Student: Which surface of the target does this antibody cover? The target is a DUF1858 domain-containing protein from Candidatus Pacearchaeota archaeon, and the binder is an Fv, a paired VH and VL.
Target: MVGKLITKDTILMEAIEKYPGIAVVLTGYGLHCVGCHFSNMDTIKSGAKIHGLSDEEIEFMLKDVNKIALESVKNKKLDE
Starting Fv: VH: EVQLVESGGGLVQPGGSLRLSCAASGFTFSEHIMVWVRQAPGKGLEWVAFILPNGDEKYYADTMKGRFTISRDNSKNTLYLQMNSLRAEDTAVYYCTRFVFSPRGRDVWGQGTLVTVSS VL: DIQMTQSPSSLSASVGDRVTITCSASSSDLIIYWYQQKPGKSPKPWIYRIDNLESGVPSRFSGSGSGTDFTLTISSLQPEDFATYYCQHISYNSLTFGQGTKVEIK

Backbone model:
Amino acid sequence: MVGKLITKDTILMEAIEKYPGIAVVLTGYGLHCVGCHFSNMDTIKSGAKIHGLSDEEIEFMLKDVNKIALESVKNKKLDE
Amino acid sequence: EVQLVESGGGLVQPGGSLRLSCAASGFTFSEHIMVWVRQAPGKGLEWVAFILPNGDEKYYADTMKGRFTISRDNSKNTLYLQMNSLRAEDTAVYYCTRFVFSPRGRDVWGQGTLVTVSS
Amino acid sequence: DIQMTQSPSSLSASVGDRVTITCSASSSDLIIYWYQQKPGKSPKPWIYRIDNLESGVPSRFSGSGSGTDFTLTISSLQPEDFATYYCQHISYNSLTFGQGTKVEIK
């Protein structure tokens, strides 16, 4: 499981690049990743705060983000 | 008031084509994941496709691949489903829905539009 | 693709009974949602992320589960709970419904 954890301090654009599937979760929580003014330096936390998420909502989002990231890795192995 | 209104359903012969539309209002359409779900009469819910905000990432149920195309026009706040090579088993009510993770908001579902594929 | 199997397909129970609906998945670690649908109506969001009730859902409803097995429970069945309940999973590239469980009051 090394290198598959996403935290509040993870760079948002880097996480999306590494795990493209998490865009579904981020968008579903209101982080509008497409056409947004996110910088390369925005973290999950900073991006979420721009869109008005509370600390509690950020925790919910991070749990779902990690489930999707883990699922995408498992599914790639199974599809081979 | 978030609203989704489907249109374009109707009677069509097997092998025919039909284009469904979903007009969105009350939210910033261009920022949301949009979904088509169908329900055959007396049957359960079946996912058809979903599309991410910029229209570049589209995903389909295996049974619809190659025949159906989801698209969106963010300037018109409209979601589309192009259906080709229609078969009798495509007969269903087609729902447009906005996908959102609660508690940030709620899924919104349209009332559906009926597609009937019959001779 | 992930498959979701609901059990039972239908059930009939008396007012006041405890009702349990099961959703079994072909894979683990899923994000699970529940929907209620009444005849002639669009589905309504009911339970999100396994065990959280949507706003306005009566407290007699609960969700639980982990791994591959998830449940929706009604602690004391009421006449207005007559409906079909669907479990649903969303993935990065797909969205899957269970086949539904019809609950009838008898």
């Amino acid at each position: 499981m090394v290198g598959k954890l996403i935290t509040k301090d993870t760079i948002l654009m880097e996480a999306i690049e590494k795990y493209p599937g998490i865009a579904v979760v981020l968008t579903g929580y209101g982080l509008h990743c497409v056409g947004c003014h996110f910088s390369n330096m925005d973290t999950i936390k900073s991006g979420a705060k721009i869109h008005g998420l509370s600390d509690e909502e950020i925790e919910f989002m991070l749990k779902d983000v990690n489930k999707i990231a883990l699922e995408s890795v498992k599914n790639k192995k199974l599809d081979e | 008031e978030v609203q989704l209104v489907e249109s374009g359903g109707g009677l069509v012969q097997p092998g025919g084509s039909l284009r469904l539309s979903c007009a969105a209002s009350g939210f910033t359409f261009s920022e949301h994941i949009m979904v088509w779900v169908r329900q055959a009469p007396g049957k359960g819910l079946e996912w058809v496709a979903f599309i991410l905000p910029n229209g570049d990432e589209k995903y389909y149920a295996d049974t619809m691949k190659g025949r159906f195309t989801i698209s969106r026009d963010n300037s018109k706040n409209t979601l589309y489903l192009q259906m080709n090579s229609l078969r009798a088993e495509d007969t269903a009510v087609y729902y447009c829905t906005r996908f959102v993770f609660s508690p940030r908001g709620r899924d919104v579902w349209g009332q559906g539009t009926l597609v009937t594929v019959s001779s | 693709d992930i498959q979701m199997t609901q059990s039972p397909s239908s059930l009939s129970a008396s007012v006041g009974d405890r009702v349990t609906i099961t959703c079994s998945a072909s894979s683990s670690d899923l994000i699970i949602y529940w929907y209620q649908q009444k005849p002639g109506k669009s589905p309504k969001p009911w339970i999100y992320r396994i065990d959280n009730l949507e706003s306005g859902v009566p407290s007699r409803f609960s969700g639980s589960g982990s791994g591959t097995d998830f449940t929706l429970t009604i602690s004391s069945l009421q006449p207005e709970d007559f409906a079909t309940y669907y479990c649903q999973h969303i993935s990065y590239n797909s969205l899957t419904f269970g086949q539904g469980t019809k609950v009838e009051i008898k």

Tutor: It covers two helical stretches of the target and nearby loops. The heavy chain sits mostly on the stretch from Gly21 to Tyr29, where Val24, Val25 and Thr27 offer a largely nonpolar patch, and reaches His32 in the loop beyond. It also touches Glu57 and Phe60 on the other stretch. The light chain lies mainly along that second stretch, which is more charged: Asp64, Lys67, Glu71 and Lys74, with Ile68 among them. I write H: and L: for the binder's chains, and number each chain sequentially from its first residue. Structures and rankings alike are computed: every claim about binding here comes from a structure prediction model, not a laboratory test.

Student: Take H:E31D/H:I33L/H:F101M, two mutations in CDR-H1 and one in CDR-H3. How does the mutant compare with the starting design?

Tutor: It ranks higher and becomes the reference. The contacts hardly explain why. H:Asp31 keeps the hydrogen bond and packing that H:Glu31 has with the target's His32. H:Leu33 still packs on Val24 but loses Thr27. H:Met101 retains its predecessor's contacts with Val25, Gly28 and Tyr29, including a backbone-to-backbone hydrogen bond with Gly28. Three mutations arrive together, so none earns the credit alone.

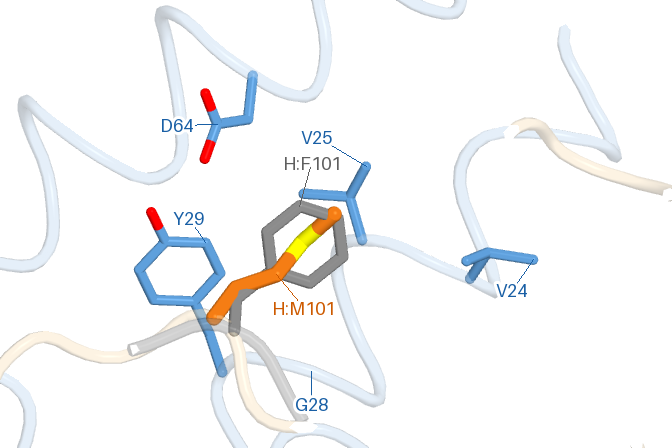
H:F101M, with the old side chain in gray, the new one in orange and the target's Val24, Val25, Gly28, Tyr29 and Asp64 in blue. Here and below, any dashes link polar atoms that lie close in one sampled model; the text counts only contacts that most of the models share.

Student: What does H:D31G/H:R104L do, in CDR-H1 and CDR-H3?

Tutor: The ranking is essentially unchanged, so the reference stays. H:Asp31 gives up its hydrogen bond to the target's His32, and H:Gly31 only brushes His32 and Thr27. H:Arg104 forms a salt bridge with Glu57; H:Leu104 has no charge to do that, though it still packs there. Perhaps these polar contacts contribute little in this model, or one change offsets the other.

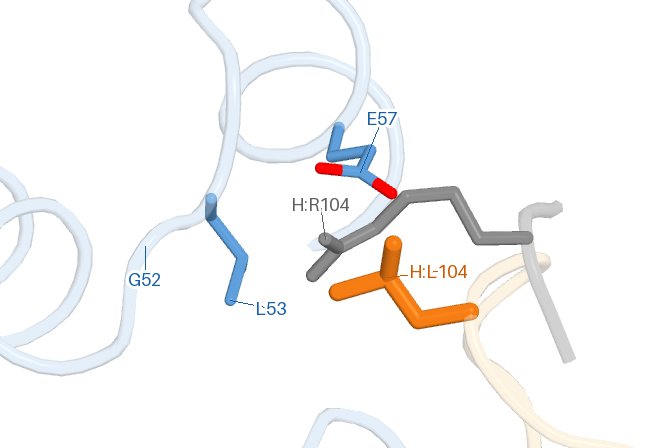
H:R104L beside the target's Gly52, Leu53 and Glu57.

Student: And H:F99T/L:S91Y, which pairs a CDR-H3 mutation with one in CDR-L3?

Tutor: This mutant ranks far lower, and the reference is kept. The model finds no dependable placement for it, so there are no new contacts to read. In the reference, H:Phe99 has no steady contact with the target, while L:Ser91 hydrogen-bonds to Glu71. Tyrosine is much larger than serine and may not fit there, but the threonine could equally be at fault.

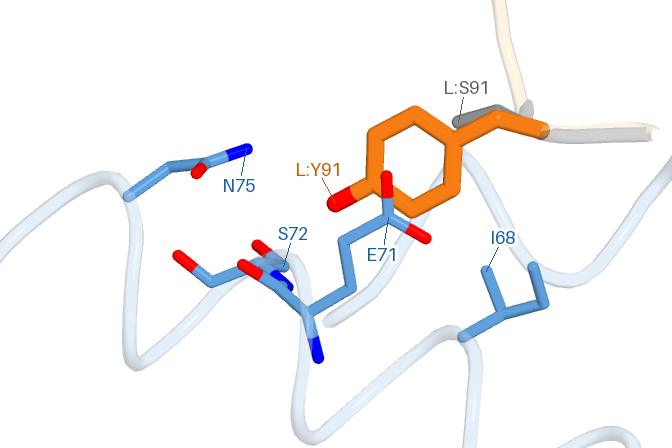
L:S91Y laid onto the earlier design's pose, with the target's Ile68, Glu71, Ser72 and Asn75.

Student: How about H:M101E/L:I31N/L:S91R, spread over CDR-H3, CDR-L1 and CDR-L3?

Tutor: The modelled interface deteriorates badly, so nothing is carried forward. Again the prediction gives no trustworthy pose. The reference has H:Met101 on Val25, Gly28 and Tyr29, L:Ile31 on Asp64, Lys67 and Ile68, and L:Ser91 bonded to Glu71. A likely problem is the glutamate, which brings a charge to a mostly nonpolar spot, but the three changes can't be separated.

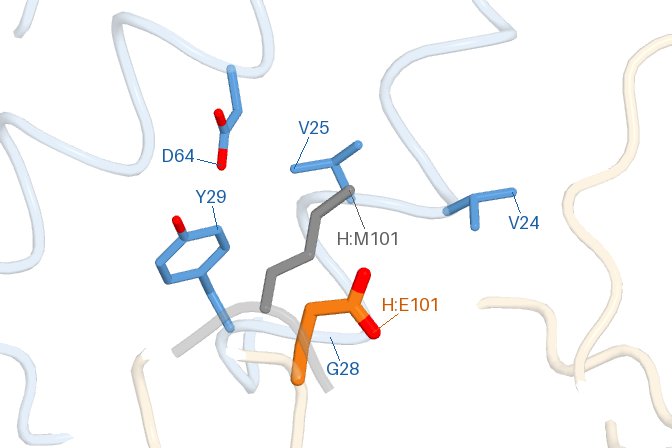
H:M101E near the target's Val24, Val25, Gly28, Tyr29 and Asp64.

Student: What happens with L:D29I/L:R49I, in CDR-L1 and CDR-L2?

Tutor: It is predicted to bind much more weakly, and the reference holds. In the reference, L:Asp29 forms a salt bridge with the target's Lys74. L:Arg49 forms another with Asp64, hydrogen-bonds to Tyr29 and packs on Phe60. Isoleucine is uncharged and can replace neither salt bridge, which probably matters. The mutant's own pose is too uncertain to show more.

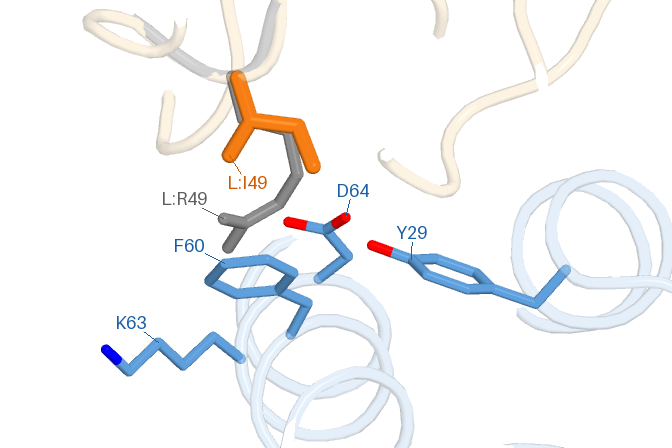
L:R49I laid onto the earlier design's pose, with the target's Tyr29, Phe60, Lys63 and Asp64.

Student: Then H:L33F/H:P53S, in CDR-H1 and CDR-H2?

Tutor: That pair ranks lower, though not drastically, and is dropped. H:Phe33 actually gains contacts, packing on Thr27 and Gly28 as well as Val24. H:Ser53 exchanges the proline's packing on Thr27 and His32 for a hydrogen bond from its side chain to the backbone of His32. Elsewhere H:Met101 gains Asp64, and L:Arg49 loses its hydrogen bond to Tyr29. The contacts are mixed and don't settle the reason.

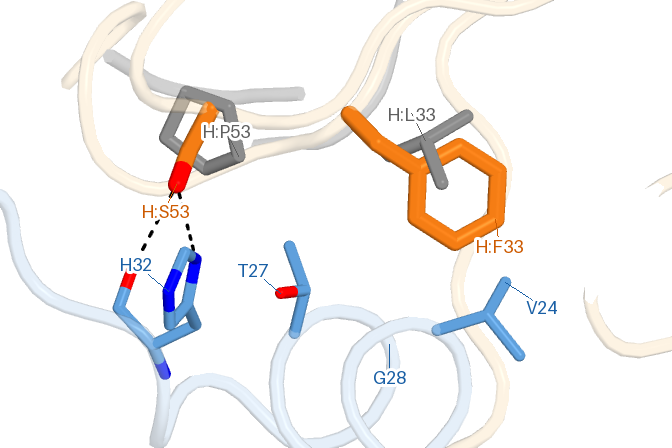
H:L33F/H:P53S around the target's Val24, Thr27, Gly28 and His32.

Student: Is H:S102D/L:I31M, in CDR-H3 and CDR-L1, expected to help or hurt?

Tutor: It is expected to hurt, and severely; the reference stands. H:Ser102 is a busy residue there: it shares a backbone-to-backbone hydrogen bond with Gly28, packs on Tyr29 and hydrogen-bonds to Glu57. Aspartate would set a negative charge near the negative Glu57, a plausible source of repulsion. L:Ile31 changes to another nonpolar residue, yet its share of the loss is unknown, since no reliable pose emerges.

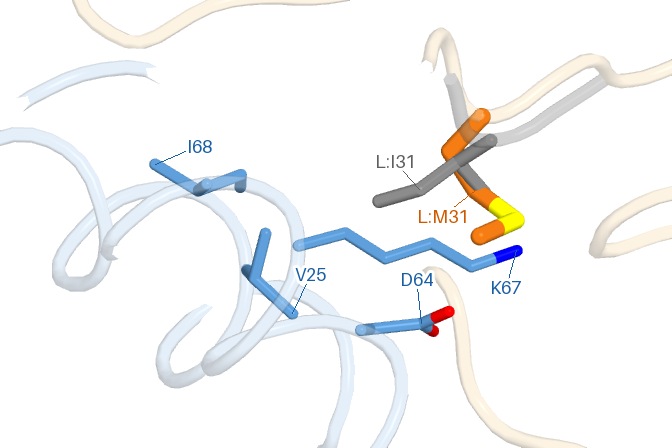
L:I31M near the target's Val25, Asp64, Lys67 and Ile68.

Student: What about H:P103Y/L:L30Q, again in CDR-H3 and CDR-L1?

Tutor: The mutant is predicted to bind more weakly, so the reference remains. H:Pro103 packs on Glu57 and Phe60, whereas H:Tyr103 keeps only Glu57. On the light chain, leucine and glutamine at position 30 both just graze Lys67. The thinner contact at 103 goes along with the lower ranking, but doesn't prove the cause.

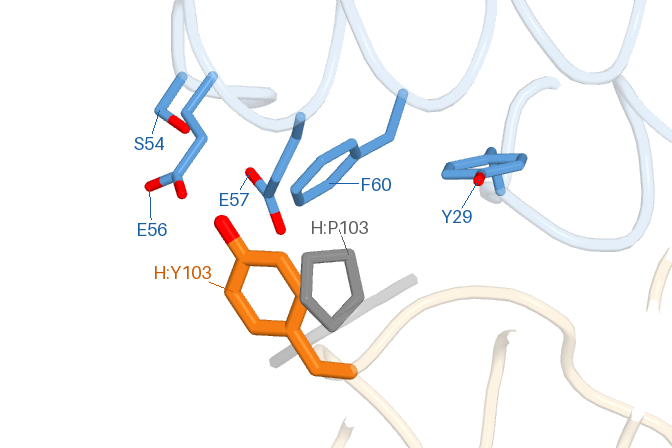
H:P103Y beside the target's Tyr29, Ser54, Glu56, Glu57 and Phe60.

Student: Does leucine fare differently at that proline, in H:P103L/L:I31V?

Tutor: This pair falls far below the reference, which is retained. H:Leu103 keeps Glu57 and Phe60 and adds Glu56, so the visible loss is on the light chain. L:Val31 no longer reaches Ile68 and has only marginal contact with Asp64 and Lys67. Valine is smaller than isoleucine, which may leave this side of the interface underfilled.

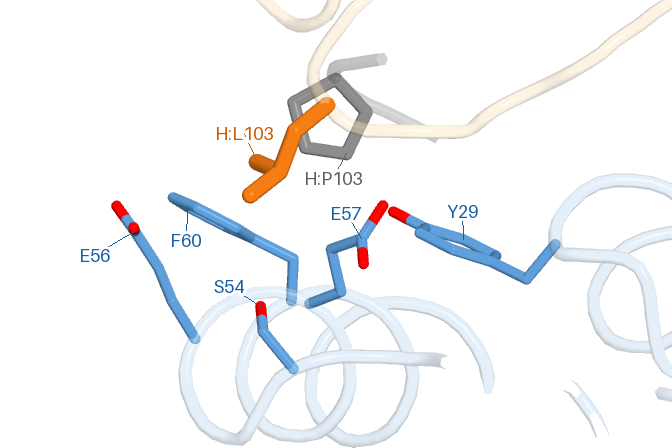
H:P103L beside the target's Tyr29, Ser54, Glu56, Glu57 and Phe60.

Student: Next is H:S102Y/L:R49L, in CDR-H3 and CDR-L2.

Tutor: It ranks lower, by a moderate margin, and the reference is unchanged. The binder also shifts on the target. H:Tyr102 makes a backbone hydrogen bond to Tyr29 and packs on Phe60, but the serine's bonds to Gly28 and Glu57 are gone. L:Leu49 packs on Asp64 and Ile68 and makes a backbone hydrogen bond to Lys67, without the arginine's salt bridge to Asp64. Around them, H:Leu33 trades Val24 for Thr27, H:Phe50 loses Val24, H:Phe99 gains Val24 and Gly28, and L:Ile31 loses Asp64. Tyrosine's bulk may drive the shift.

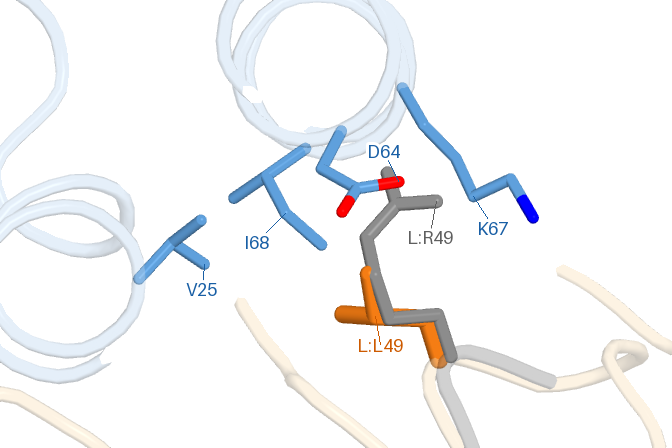
L:R49L, with the old binder laid onto the new pose, near the target's Val25, Asp64, Lys67 and Ile68.

Student: How does H:P53L/H:R104Y/L:I31K do, in CDR-H2, CDR-H3 and CDR-L1?

Tutor: The modelled interface deteriorates heavily, and the reference stays in place. In it, H:Pro53 packs on Thr27 and His32, H:Arg104 pairs with Glu57, and L:Ile31 packs on Asp64, Lys67 and Ile68. L:Lys31 would bring a positive charge close to the target's own Lys67, which may be unfavorable. With three mutations and no settled pose, that remains a guess.

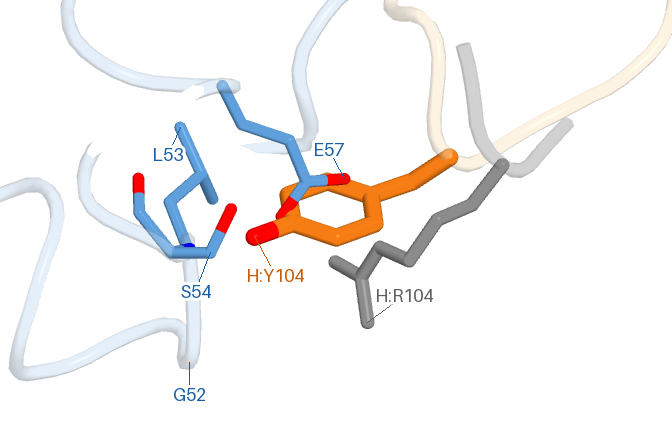
H:R104Y laid onto the earlier design's pose, with the target's Gly52, Leu53, Ser54 and Glu57.

Student: And H:M101H/L:R49Y, in CDR-H3 and CDR-L2?

Tutor: Here too the predicted loss is large, and the mutant is set aside. The reference has H:Met101 on Val25, Gly28 and Tyr29, and L:Arg49 in its salt bridge with Asp64. Tyrosine lacks the positive charge for that pairing, while histidine is more polar than methionine. Either could contribute, but the model offers no confident arrangement to examine.

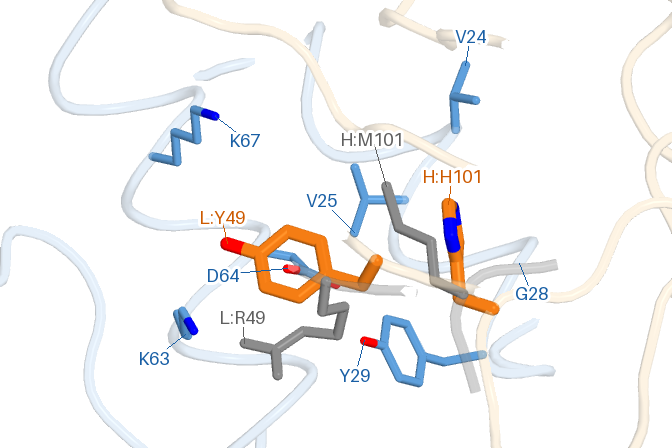
H:M101H/L:R49Y near the target's Val24, Val25, Gly28, Tyr29, Lys63, Asp64 and Lys67.

Student: What does H:L52F/H:G105E change, in CDR-H2 and CDR-H3?

Tutor: The modelled interface improves, and this mutant becomes the new reference. H:Leu52 only skims the target's Ala23 and Val24; H:Phe52 packs on both. The larger aromatic side chain probably covers more of this nonpolar patch. Nearby, H:Phe99 gains Val24 and Gly28 and H:Met101 gains Asp64, while L:Ile90 loses Val24. Position 105 has no steady contact before or after, though its part in the gain isn't isolated.

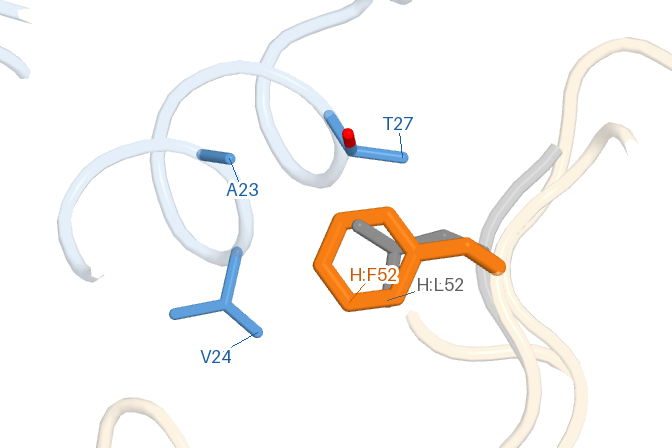
H:L52F near the target's Ala23, Val24 and Thr27.

Student: With that reference, what does H:P103H/L:S28Y do, in CDR-H3 and CDR-L1?

Tutor: Nothing much: it ranks level with the reference, which is kept. H:Pro103 now packs only on Glu57, and H:His103 touches it more lightly. Neither serine nor tyrosine at L:28 has a steady contact with the target. So small a change at the interface is consistent with a flat result.

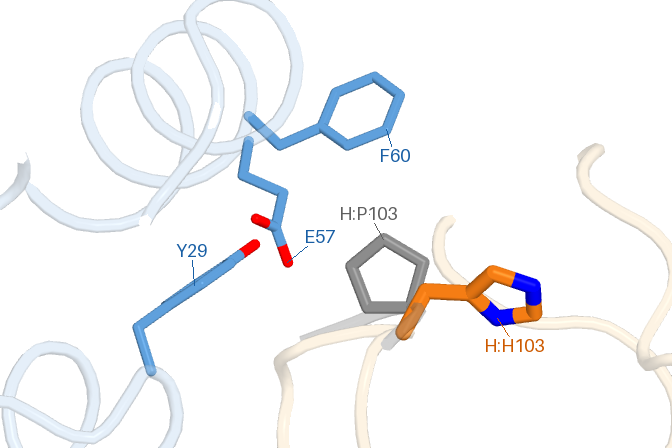
H:P103H beside the target's Tyr29, Glu57 and Phe60.

Student: Now H:F52L/H:E105Y/L:D29S, in CDR-H2, CDR-H3 and CDR-L1?

Tutor: It ranks lower, so the reference keeps its phenylalanine. H:Leu52 packs on Ala23 but no longer on Val24. H:Tyr105 lightly touches Gly28, Tyr29 and Gly30, and L:Ser29 loses the faint contact L:Asp29 has with Lys67. H:Phe99 also loses Val24 and Gly28, and H:Met101 loses Asp64, while L:Ile90 regains Val24 and L:Tyr92 gains Ser72. The smaller leucine plausibly covers less of the patch, but two other mutations come with it.

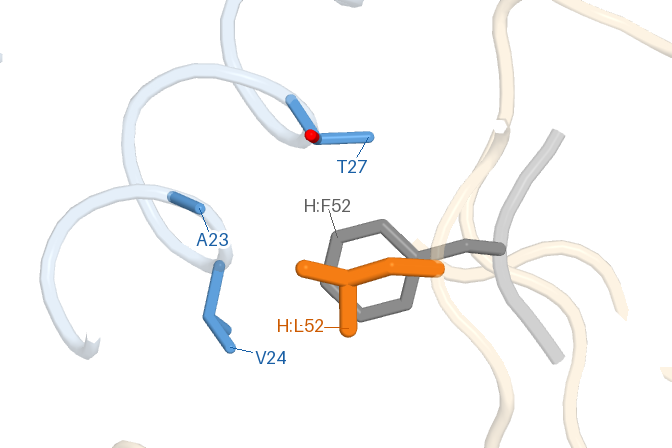
H:F52L near the target's Ala23, Val24 and Thr27.

Student: Would H:F99Y/H:M101R, both in CDR-H3, be tolerated?

Tutor: Not according to the model, which ranks it far lower; the reference stays. H:Phe99 packs on Val24 and Gly28 there, and H:Met101 on Val25, Gly28, Tyr29 and Asp64. Arginine could in principle attract Asp64, but its charge probably suits the nonpolar surroundings poorly. No firm pose is available to test that, or to separate it from the tyrosine.

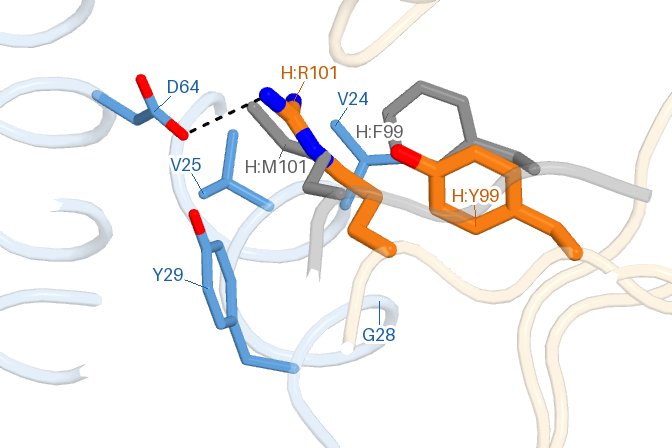
H:F99Y/H:M101R near the target's Val24, Val25, Gly28, Tyr29 and Asp64.

Student: What about H:L33I/H:D107Q, in CDR-H1 and CDR-H3?

Tutor: It is predicted to bind more tightly and becomes the reference. H:Leu33 makes only slight contact with Val24 and Thr27, whereas H:Ile33, the residue in the starting design, packs on both. Its shape may simply suit this spot better. Position 107 has no steady contact either way, so any effect of the glutamine is not explained by contacts.

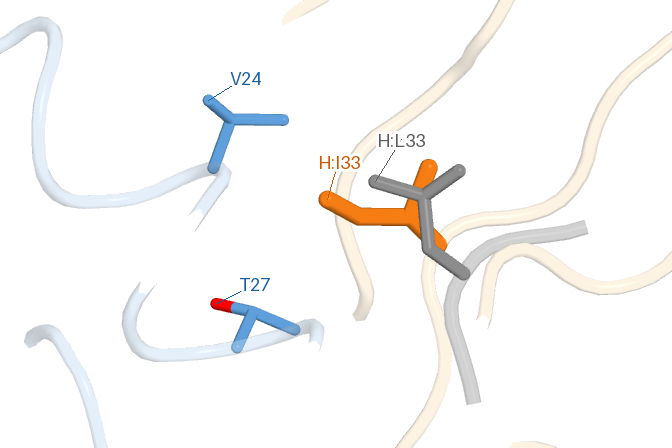
H:L33I near the target's Val24 and Thr27.

Student: And H:D31K/H:F52L/H:M101F, across all three heavy-chain CDRs?

Tutor: The mutant is expected to hurt binding greatly, and the reference is retained. It gives up H:Asp31's hydrogen bond to His32, H:Phe52's packing on Ala23 and Val24, and H:Met101's place on Val25, Gly28, Tyr29 and Asp64, with no dependable pose in return. Lysine reverses the charge facing His32, a possible cause. Phenylalanine at 101 is unlikely to be ruinous by itself, since the starting design is modelled with it.

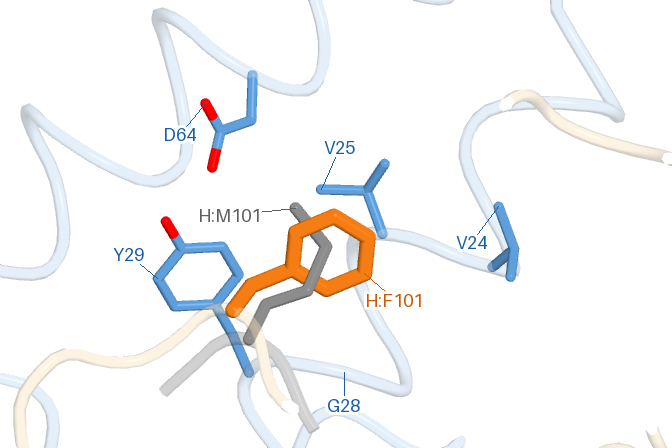
H:M101F near the target's Val24, Val25, Gly28, Tyr29 and Asp64.

Student: So which design is the overall best?

Tutor: The mutant with H:Ile33 and H:Gln107 is. Relative to the start it carries H:E31D/H:L52F/H:F101M/H:G105E/H:D107Q, and it ranks far higher, with a confidently predicted interface.
Best Fv: VH: EVQLVESGGGLVQPGGSLRLSCAASGFTFSDHIMVWVRQAPGKGLEWVAFIFPNGDEKYYADTMKGRFTISRDNSKNTLYLQMNSLRAEDTAVYYCTRFVMSPRERQVWGQGTLVTVSS VL: DIQMTQSPSSLSASVGDRVTITCSASSSDLIIYWYQQKPGKSPKPWIYRIDNLESGVPSRFSGSGSGTDFTLTISSLQPEDFATYYCQHISYNSLTFGQGTKVEIK

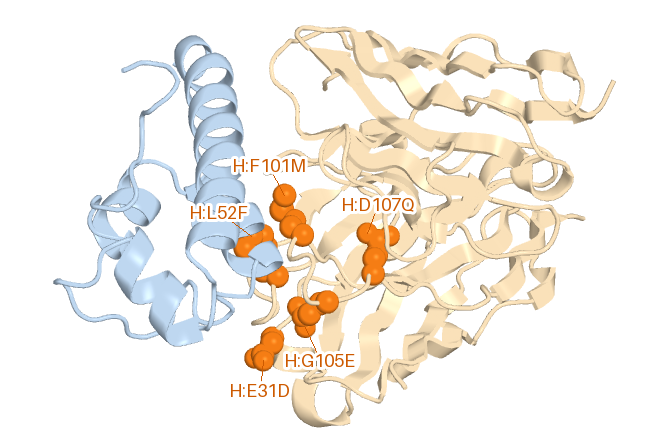
The whole final complex, with the target in pale blue, the binder in pale orange and the side chains that differ from the start as orange spheres.

Student: What, then, does this target want from a binder?

Tutor: The predictions favor a nonpolar heavy-chain surface against Ala23, Val24, Val25 and Thr27: isoleucine at H:33, phenylalanine at H:50, H:52 and H:99, and methionine at H:101. H:50 is never varied, so its case rests on contacts alone. Glutamate, histidine and arginine at H:101 all appear in mutants that rank far lower, so charged or more polar residues look risky there. H:102 favors a small serine; aspartate and tyrosine both accompany losses.

Around the edge, an acidic residue at H:31 suits His32, and H:Arg104 pairs with Glu57, yet losing both together costs nothing in the model. Proline at H:103 is a safe choice, though histidine passes in one pair.

On the light chain, keep isoleucine at L:31, since asparagine, methionine, valine and lysine all occur in sharply worse mutants. Keep arginine at L:49 to pair with Asp64, and a small serine at L:91 to bond with Glu71. Avoid bulk at L:91 and the loss of positive charge at L:49. Because every mutant combines mutations, these are leanings, not proven rules for single positions.